Edits to a minibinder against a DUF86 domain-containing protein

The binder covers a mostly helical surface of a DUF86 domain-containing protein from Alphaproteobacteria, where nonpolar side chains lie among charged ones, most of them acidic. The binder itself has 63 residues and three helices. Structures and outcomes are all computed: each verdict reflects how a predicted interface scores, with nothing measured.

Target sequence: MPSSNPKQRYKDIIKSISDIYDDLSDMKFEDLLKDGKTFRSVVYSLQTISEAAVKLGYHAEEHASNVDWRSIRGFGNISRHDYGEVSPVIIWETVHNDLPILVTECQNIIEKLENSPNPDGSNPIKGKL

Starting binder: NKEEARMILSKLYKAEEFVKKQEEKMEDGDIDDDELRLYFRVRRVVNSPEFKRAKAHAEAAVA

In silico complex, binder last:
Amino acid sequence: MPSSNPKQRYKDIIKSISDIYDDLSDMKFEDLLKDGKTFRSVVYSLQTISEAAVKLGYHAEEHASNVDWRSIRGFGNISRHDYGEVSPVIIWETVHNDLPILVTECQNIIEKLENSPNPDGSNPIKGKL
Amino acid sequence: NKEEARMILSKLYKAEEFVKKQEEKMEDGDIDDDELRLYFRVRRVVNSPEFKRAKAHAEAAVA
């Protein structure tokens, strides 16, 4: 069921990205490859982002069509058996190539929602729950 | 140390092997959309300056 407060879901994503940036700080790629604690913390934050994107449902595609939301929702699969040997590489790529546009687009969506008749992101015109 | 460097190299070599394996699947027409998306993500890192520097550093440390 889609979230009843899409704006809060976008805020949850932004917070989780901030946590990832704090965890990684000034780490180099090779530092991540040998730091299992940081790796697991970043994976957890990516899973949180994935869950928020799932709760958003199609609201996300409607409000930011330039974000690959299918890929974002897939963050929860990074530790799957098929990805296990390359998981740190995928995490590094995700953090540096996906998260910057995601945080920007979530900020843009929140700003637009705050300037609309339904600032929490619900759609009262359709009467949906 | 050498043990950390060997662990790093193992992960770097596995990423390179993954890219080569996926390229073979692409040539054979055996790759699906999800596999192709993952291939490009891993390839981007394998070709990056960060990956190349990490590999050179780890190789020097095990020499």
């Amino acid at each position: 069921m889609p979230s009843s407060n899409p704006k809060q879901r976008y805020k949850d994503i932004i917070k989780s990205i901030s946590d990832i940036y704090d965890d990684l700080s000034d780490m180099k790629f090779e530092d991540l490859l040998k730091d299992g604690k940081t790796f697991r913390s970043v994976v957890y934050s990516l899973q949180t982002i994935s869950e928020a994107a799932v709760k958003l449902g199609y609201h996300a595609e409607e409000h930011a069509s330039n974000v690959d939301w299918r890929s974002i929702r897939g963050f929860g699969n990074i530790s799957r058996h098929d990805y296990g040997e390359v998981s740190p590489v995928i995490i590094w790529e995700t953090v540096h190539n996906d998260l910057p546009i995601l945080v920007t687009e979530c900020q843009n969506i929140i700003e637009k929602l705050e300037n609309s008749p339904n600032p929490d992101g619900s759609n009262p015109i359709k009467g949906k729950l | 140390n050498k043990e950390e460097a060997r662990m790093i190299l193992s992960k770097l070599y596995k990423a390179e092997e993954f890219v080569k394996k996926q390229e073979e699947k692409m040539e054979d027409g055996d790759i699906d959309d999800d596999e192709l998306r993952l291939y490009f993500r891993v390839r981007r890192v394998v070709n990056s300056p960060e990956f190349k520097r990490a590999k050179a550093h780890a190789e020097a440390a095990v020499a």

Binder helix 1 lies against target Leu33, Lys34, Glu85 and Val86. Helix 2 runs from target Asp68 and Arg70 across Val89, Ile90 and Glu93, and helix 3 meets target Phe29 and Glu30. Each mutant is made from the best design so far, initially the starting binder.

1. V42I+V45I enlarges two helix 2 valines: Val42 touches target Val89 and Ile90, and Val45 touches target Phe29, Val89, Trp92 and Glu93. The mutant scores about level with the start and is not kept. Ile42 adds target Val86 while Ile45 loses Trp92 and Glu93, and binder Glu50 gains a hydrogen bond to Trp92. Gains and losses may cancel.

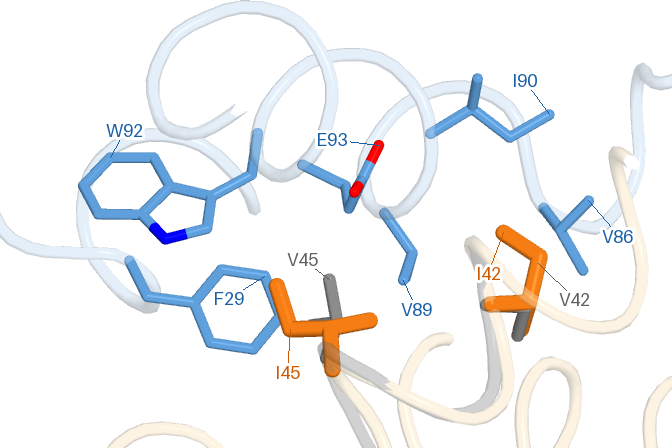
V42I+V45I near target Phe29, Val89 and Ile90, with old side chains gray, new ones orange and target residues blue. Each close-up shows one of several predicted models, with close polar atoms joined by dashes; some don't hold up in repeat predictions, and the text doesn't count them.

2. K11L+D32S replaces helix 1 Lys11, which rests on target Leu33 and hydrogen-bonds to its backbone, and loop residue Asp32, which has no lasting contact. The predicted effect is strongly negative. The binder cannot be placed reliably. Leucine's inability to make that hydrogen bond is a plausible cause, though the edits are not separated.

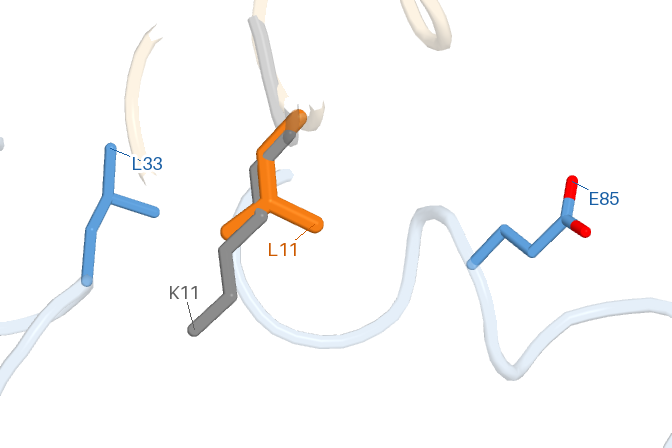
K11L overlaid on the earlier pose, beside target Leu33 and Glu85.

3. E4L+F18K+R44H changes Glu4, salt-bridged to target Lys34; Phe18, against target Val86; and Arg44, paired with target Glu93 and touching Asn97. This mutant scores below the start. Leu4 and Lys18 keep their neighbors, but His44 hardly reaches its own. Losing both salt bridges may matter, as may putting a charge against valine.

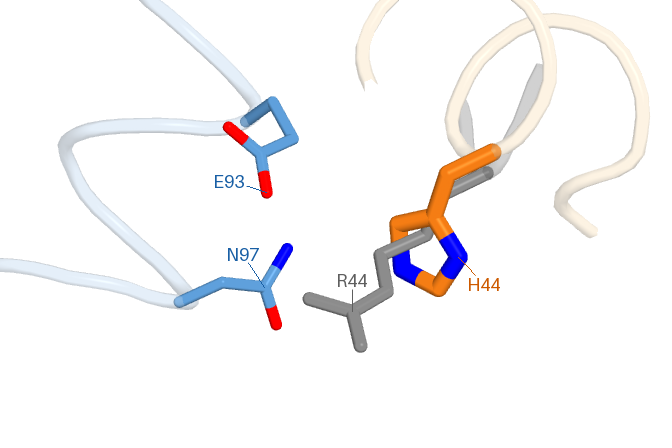
R44H with target Glu93 and Asn97.

4. R41H+E50V alters helix 2 Arg41, which bridges to target Glu93 and Asp98 and hydrogen-bonds to Thr94, and helix 3 Glu50, which grazes target Phe29 and Trp92. The predicted effect is negative. His41 keeps only Glu93, and Val50 settles on Phe29. The shorter, mostly neutral histidine may cover this acidic patch poorly.

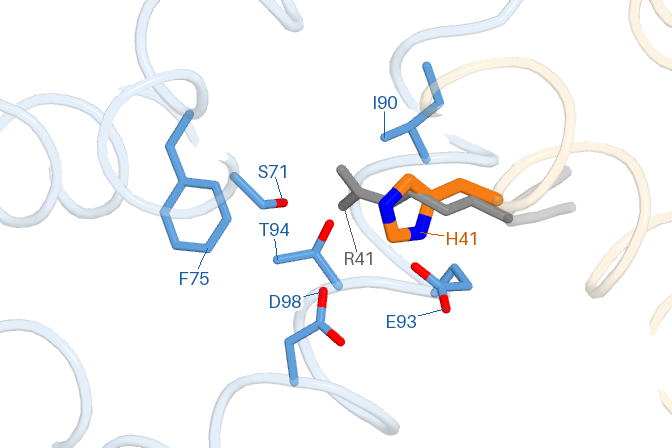
R41H facing target Glu93, Thr94 and Asp98.

5. K14Q+L38K+V45K edits Lys14, beside target Glu85; Leu38, on target Tyr83 and Ile90; and Val45, in its largely nonpolar site. The result falls below the start. All three keep their neighbors, and Lys45 pairs with target Glu93, but binder Arg41 loses that pairing and binder Asp34 loses target Arg70. Placing lysines against nonpolar surface is probably costly.

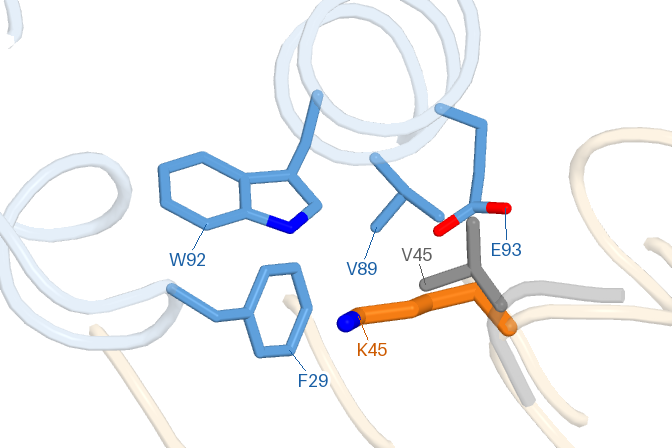
V45K among target Phe29, Val89, Trp92 and Glu93.

6. M7R+I8G swaps helix 1 residues resting on target Lys34 and Leu33, respectively. The predicted effect is negative. Arg7 finds no stable partner, Gly8 only grazes Leu33, and binder Glu4 loses its salt bridge to Lys34. Glycine likely removes useful packing and may loosen the helix.

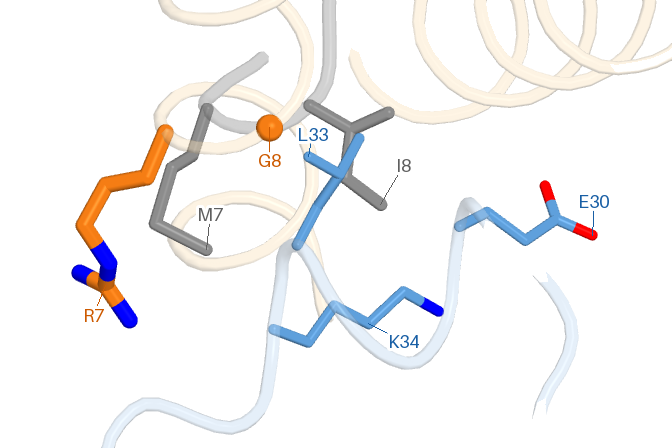
M7R+I8G near target Glu30, Leu33 and Lys34.

7. M7K+K14M+R37F changes Met7, on target Lys34; Lys14, on target Glu85; and helix 2 Arg37, paired with target Asp68 but close to the like-charged Arg70. The mutant scores below the start. Lys7 disengages, Met14 stays on Glu85, and Phe37 meets target Ser71. The lost Asp68 salt bridge may outweigh any relief from repulsion.

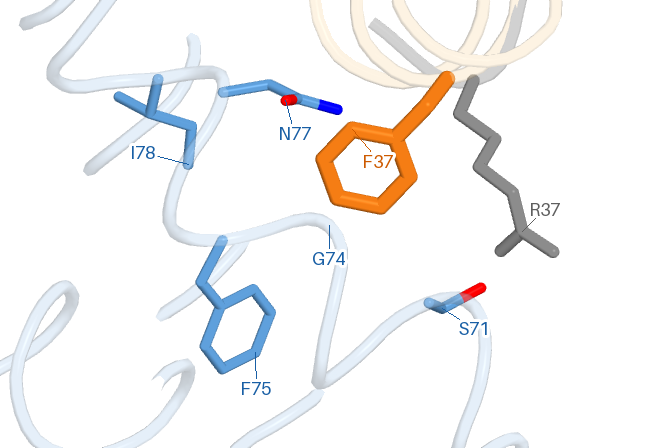
R37F near target Ser71 and Phe75, with the old binder overlaid on the new pose.

8. R41M+R44N replaces both arginines that pair with target Glu93. The predicted effect is neutral, so the start is retained. Met41 lies against target Ile90 and Glu93, Asn44 hydrogen-bonds to Glu93, and binder Arg37 picks up target Ser71. These contacts appear to compensate, suggesting that positive charge is not essential at either position.

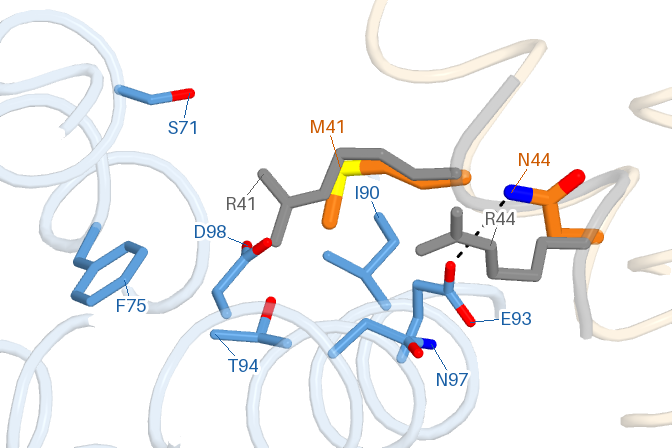
R41M+R44N with target Ile90, Glu93, Asn97 and Asp98.

9. R41F+A54P edits Arg41, at the acidic patch, and helix 3 Ala54, which touches target Glu30. The mutant scores far below the start. No dependable pose emerges, so contacts cannot explain the drop. Proline may disrupt helix 3, and a rigid nonpolar ring may fit the patch badly.

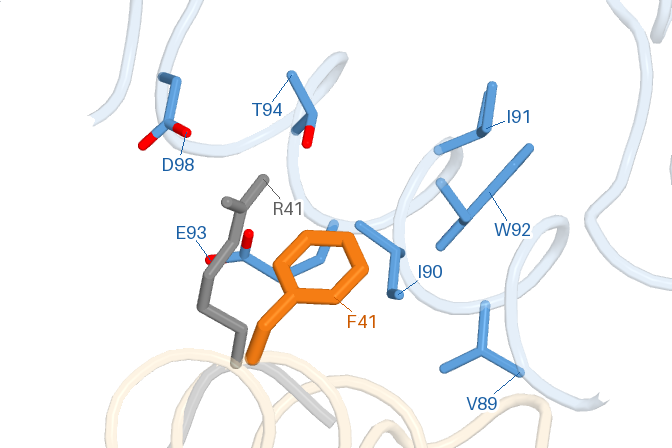
R41F overlaid on the earlier pose, near target Glu93, Thr94 and Asp98.

10. K21R+R41K+R44H changes helix 1 Lys21, which has no regular partner, and the two arginines at target Glu93. The predicted effect is strongly positive, and this becomes the best design so far. Lys41 touches Glu93 and pairs with target Asp98, His44 hydrogen-bonds to Glu93, and Arg21 stays unengaged. His44 made little contact in mutant 3, so lysine at 41 may help it settle, but no edit is isolated.

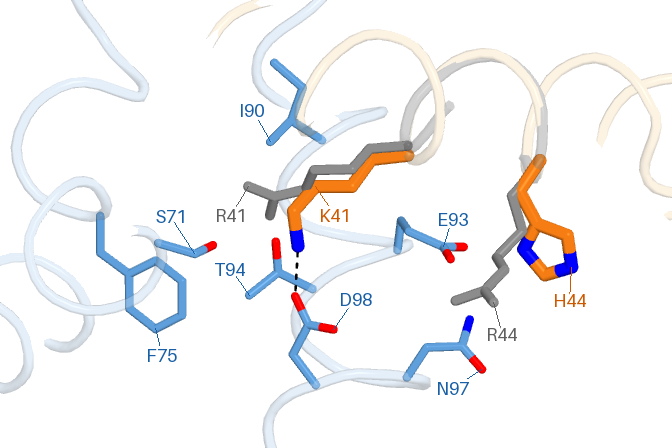
R41K+R44H facing target Glu93, Thr94, Asn97 and Asp98.

11. D34S+F51M replaces helix 2 Asp34, salt-bridged to target Arg70, and helix 3 Phe51, against target Phe29. It scores below mutant 10. Ser34 has no lasting contact, Met51 scarcely reaches Phe29, and binder Val45 loses target Trp92. Both the missing charge pair and the reduced aromatic packing could contribute.

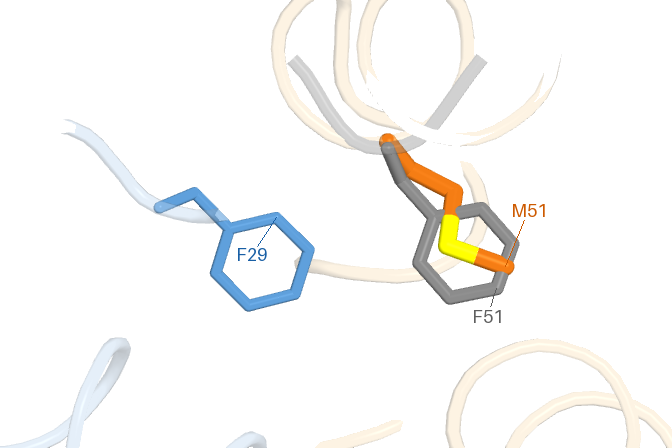
F51M beside target Phe29.

12. D34Y+R53H changes the same partner of target Arg70, along with helix 3 Arg53, which has no stable contact. The score is essentially unchanged, and mutant 10 stays. Tyr34 lies on target Asn77 and Tyr83, and His53 brushes target Glu30. Binder Asp33 takes over the Arg70 salt bridge, which may be why Asp34 is dispensable here.

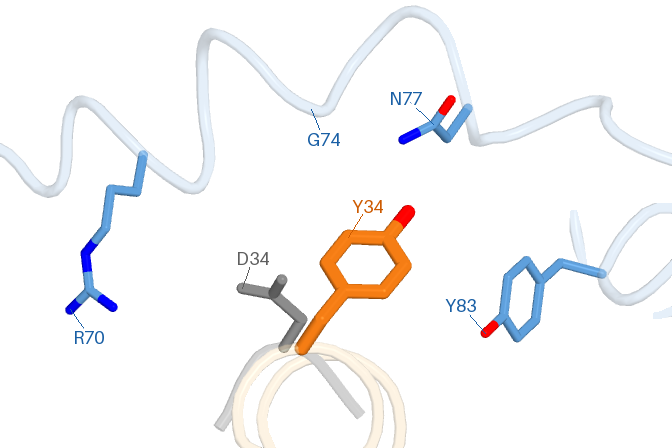
D34Y with target Arg70, Asn77 and Tyr83.

13. M7D+H44Y edits Met7, on target Lys34, and His44, hydrogen-bonded to target Glu93. The mutant scores above mutant 10 and becomes the best design so far. Asp7 holds no contact, Tyr44 spans target Glu93 and Asn97, and binder Lys41 gains a salt bridge to Glu93 and a hydrogen bond to target Thr94. The larger ring may organize this patch, although a contribution from Asp7 cannot be excluded.

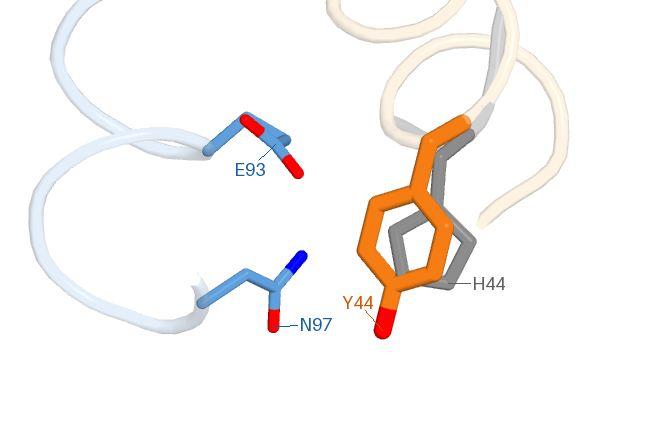
H44Y beside target Glu93 and Asn97.

14. K11L+Y44R replaces Lys11, which bonds to the backbone of target Leu33 and also touches Glu85, and Tyr44, on target Glu93 and Asn97. Against mutant 13, the predicted effect is strongly negative. Leu11 touches target Leu33 and Pro88 without the hydrogen bond, and binder Leu12 loses Leu33. Arg44 makes good polar contacts, so suspicion falls mainly on K11L, as in mutant 2.

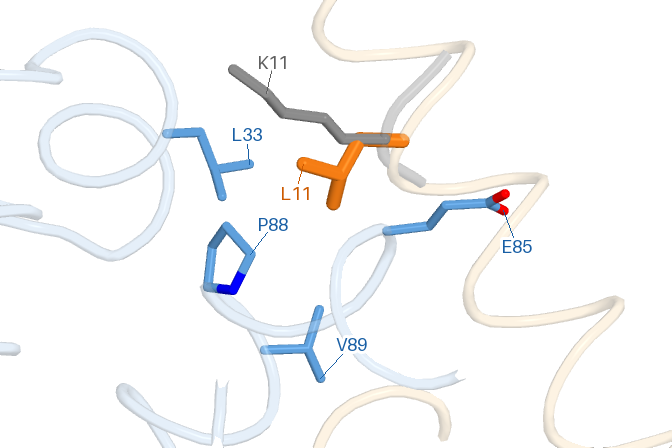
K11L among target Leu33, Glu85 and Pro88.

15. E17D+L38A shortens helix 1 Glu17, which has no regular partner, and helix 2 Leu38, on target Tyr83 and Ile90. The predicted effect is positive, and this replaces mutant 13 as the best design so far. Ala38 keeps only Tyr83, and Asp17 remains unengaged. The contacts do not explain the gain; alanine's small size or preference for helices might.

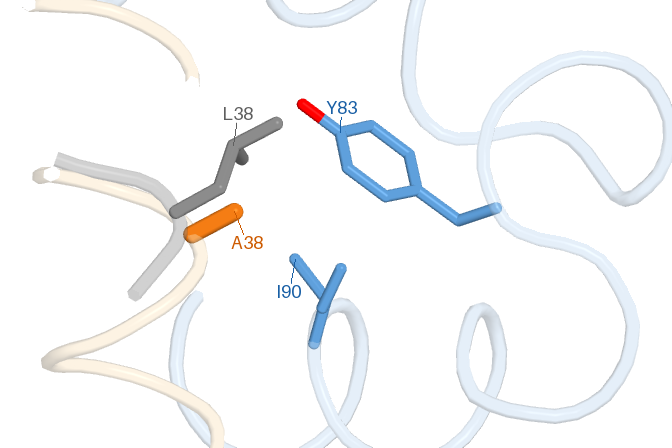
L38A with target Tyr83 and Ile90.

16. K14R+V42D changes Lys14, now salt-bridged to target Glu85, and Val42, on target Val89 and Ile90. It scores far below mutant 15. The binder's placement becomes uncertain. Since arginine preserves the charge at 14, the likelier cause is aspartate, which would have to shed water to sit on nonpolar side chains.

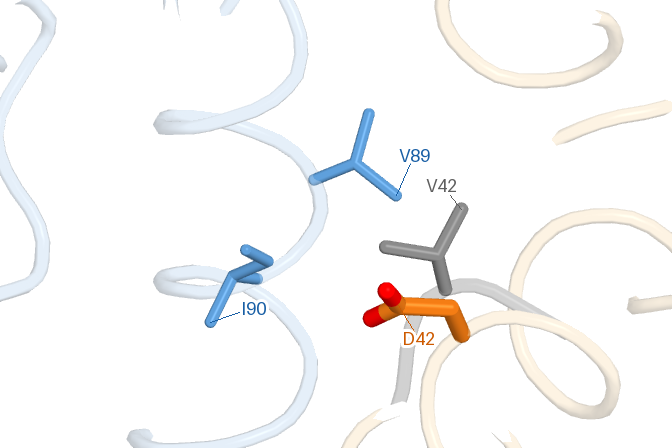
V42D overlaid on the earlier pose, beside target Val89 and Ile90.

17. E4D+I8V trims Glu4, paired with target Lys34, and Ile8, on target Leu33 and Lys34. The predicted effect is neutral, leaving mutant 15 in place. Asp4 only skims Lys34, while Val8 keeps both neighbors. That salt bridge seems to matter little when the nearby packing survives.

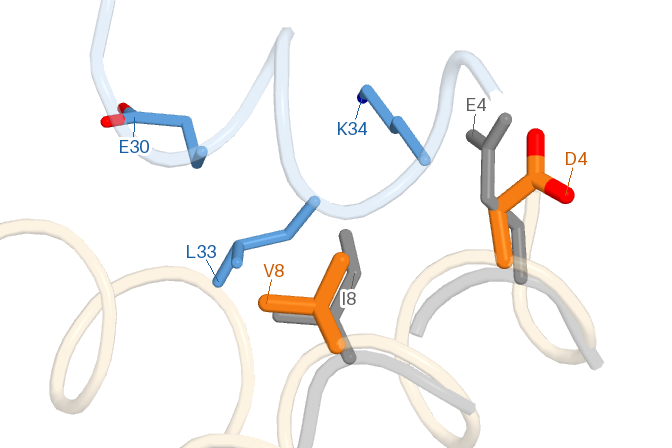
E4D+I8V near target Glu30, Leu33 and Lys34.

18. E4Q+K11Y edits Glu4, the partner of target Lys34, and Lys11, bonded to the backbone of target Leu33. The mutant scores below mutant 15. Gln4 touches Lys34 without a salt bridge. Tyr11 packs broadly and bonds instead to the backbone of target Glu85 and Ser87, while binder Leu12 loses Leu33. The added contacts apparently do not replace the original arrangement.

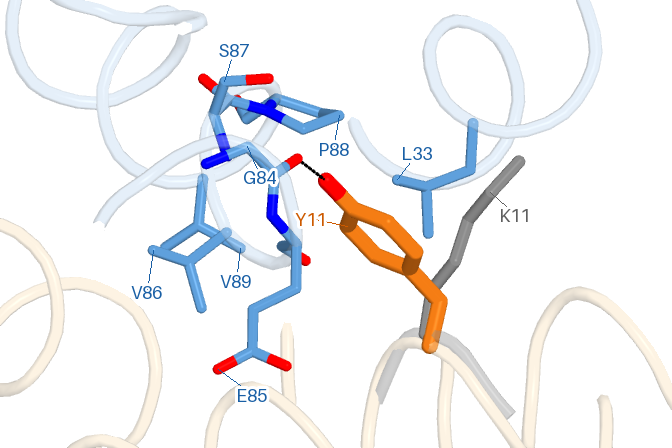
K11Y with target Leu33, Glu85, Val86, Ser87 and Pro88.

19. I8V+K11W+E50N changes Ile8 and Lys11, both at target Leu33, and Glu50, now resting on target Phe29. The predicted effect relative to mutant 15 is strongly negative. Val8 keeps its contacts, Trp11 lacks the backbone hydrogen bond, Asn50 nearly leaves Phe29, and binder Val45 loses target Trp92. I8V was tolerated in mutant 17, which points toward K11W, possibly with E50N.

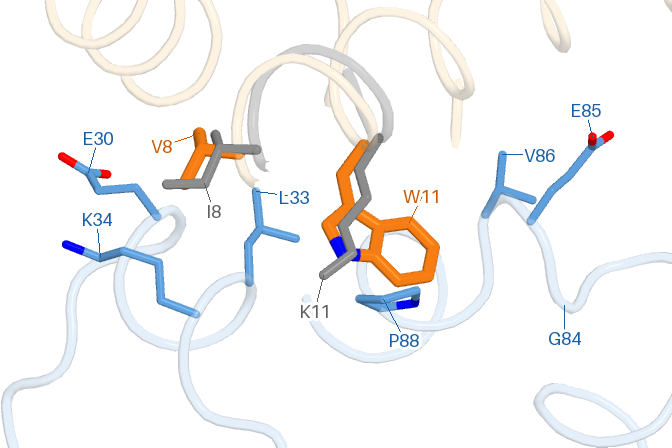
I8V+K11W near target Leu33, Lys34, Glu85 and Pro88.

The best design overall is mutant 15, which scores far above the start and has a confidently predicted interface. Its net edits are M7D+E17D+K21R+L38A+R41K+R44Y.

Final binder: NKEEARDILSKLYKAEDFVKRQEEKMEDGDIDDDELRAYFKVRYVVNSPEFKRAKAHAEAAVA

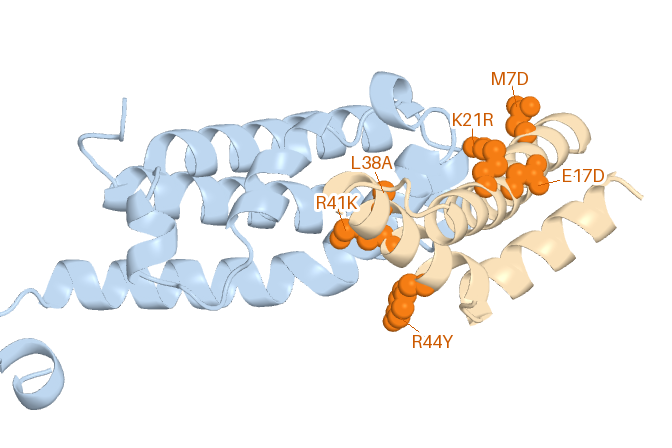
The whole final complex, with the target pale blue, the binder pale orange and side chains that differ from the start as orange spheres.

The predictions favor a nonpolar center: binder Val42 and Val45 over target Phe29, Val89, Ile90 and Trp92, supported by binder Ile8, Leu12, Phe18 and Phe51. Modest aliphatic swaps at 8, 42 and 45 are tolerated, and alanine suffices at 38. On helix 1 they favor Lys11, hydrogen-bonded to the backbone of target Leu33. Every mutant replacing it scores lower, although each carries other edits too.

At the target's acidic patch around Glu93 and Asp98, the favored pair is binder Lys41 with Tyr44, and fit appears to count for more than total positive charge. At the edge, the predictions favor keeping binder Arg37 for target Asp68 and an acidic partner for target Arg70. Judging from combined edits, they disfavor charges at binder positions 42 and 45, leucine or aromatic rings at 11, histidine or phenylalanine at 41, and glycine or proline within the contacting helices.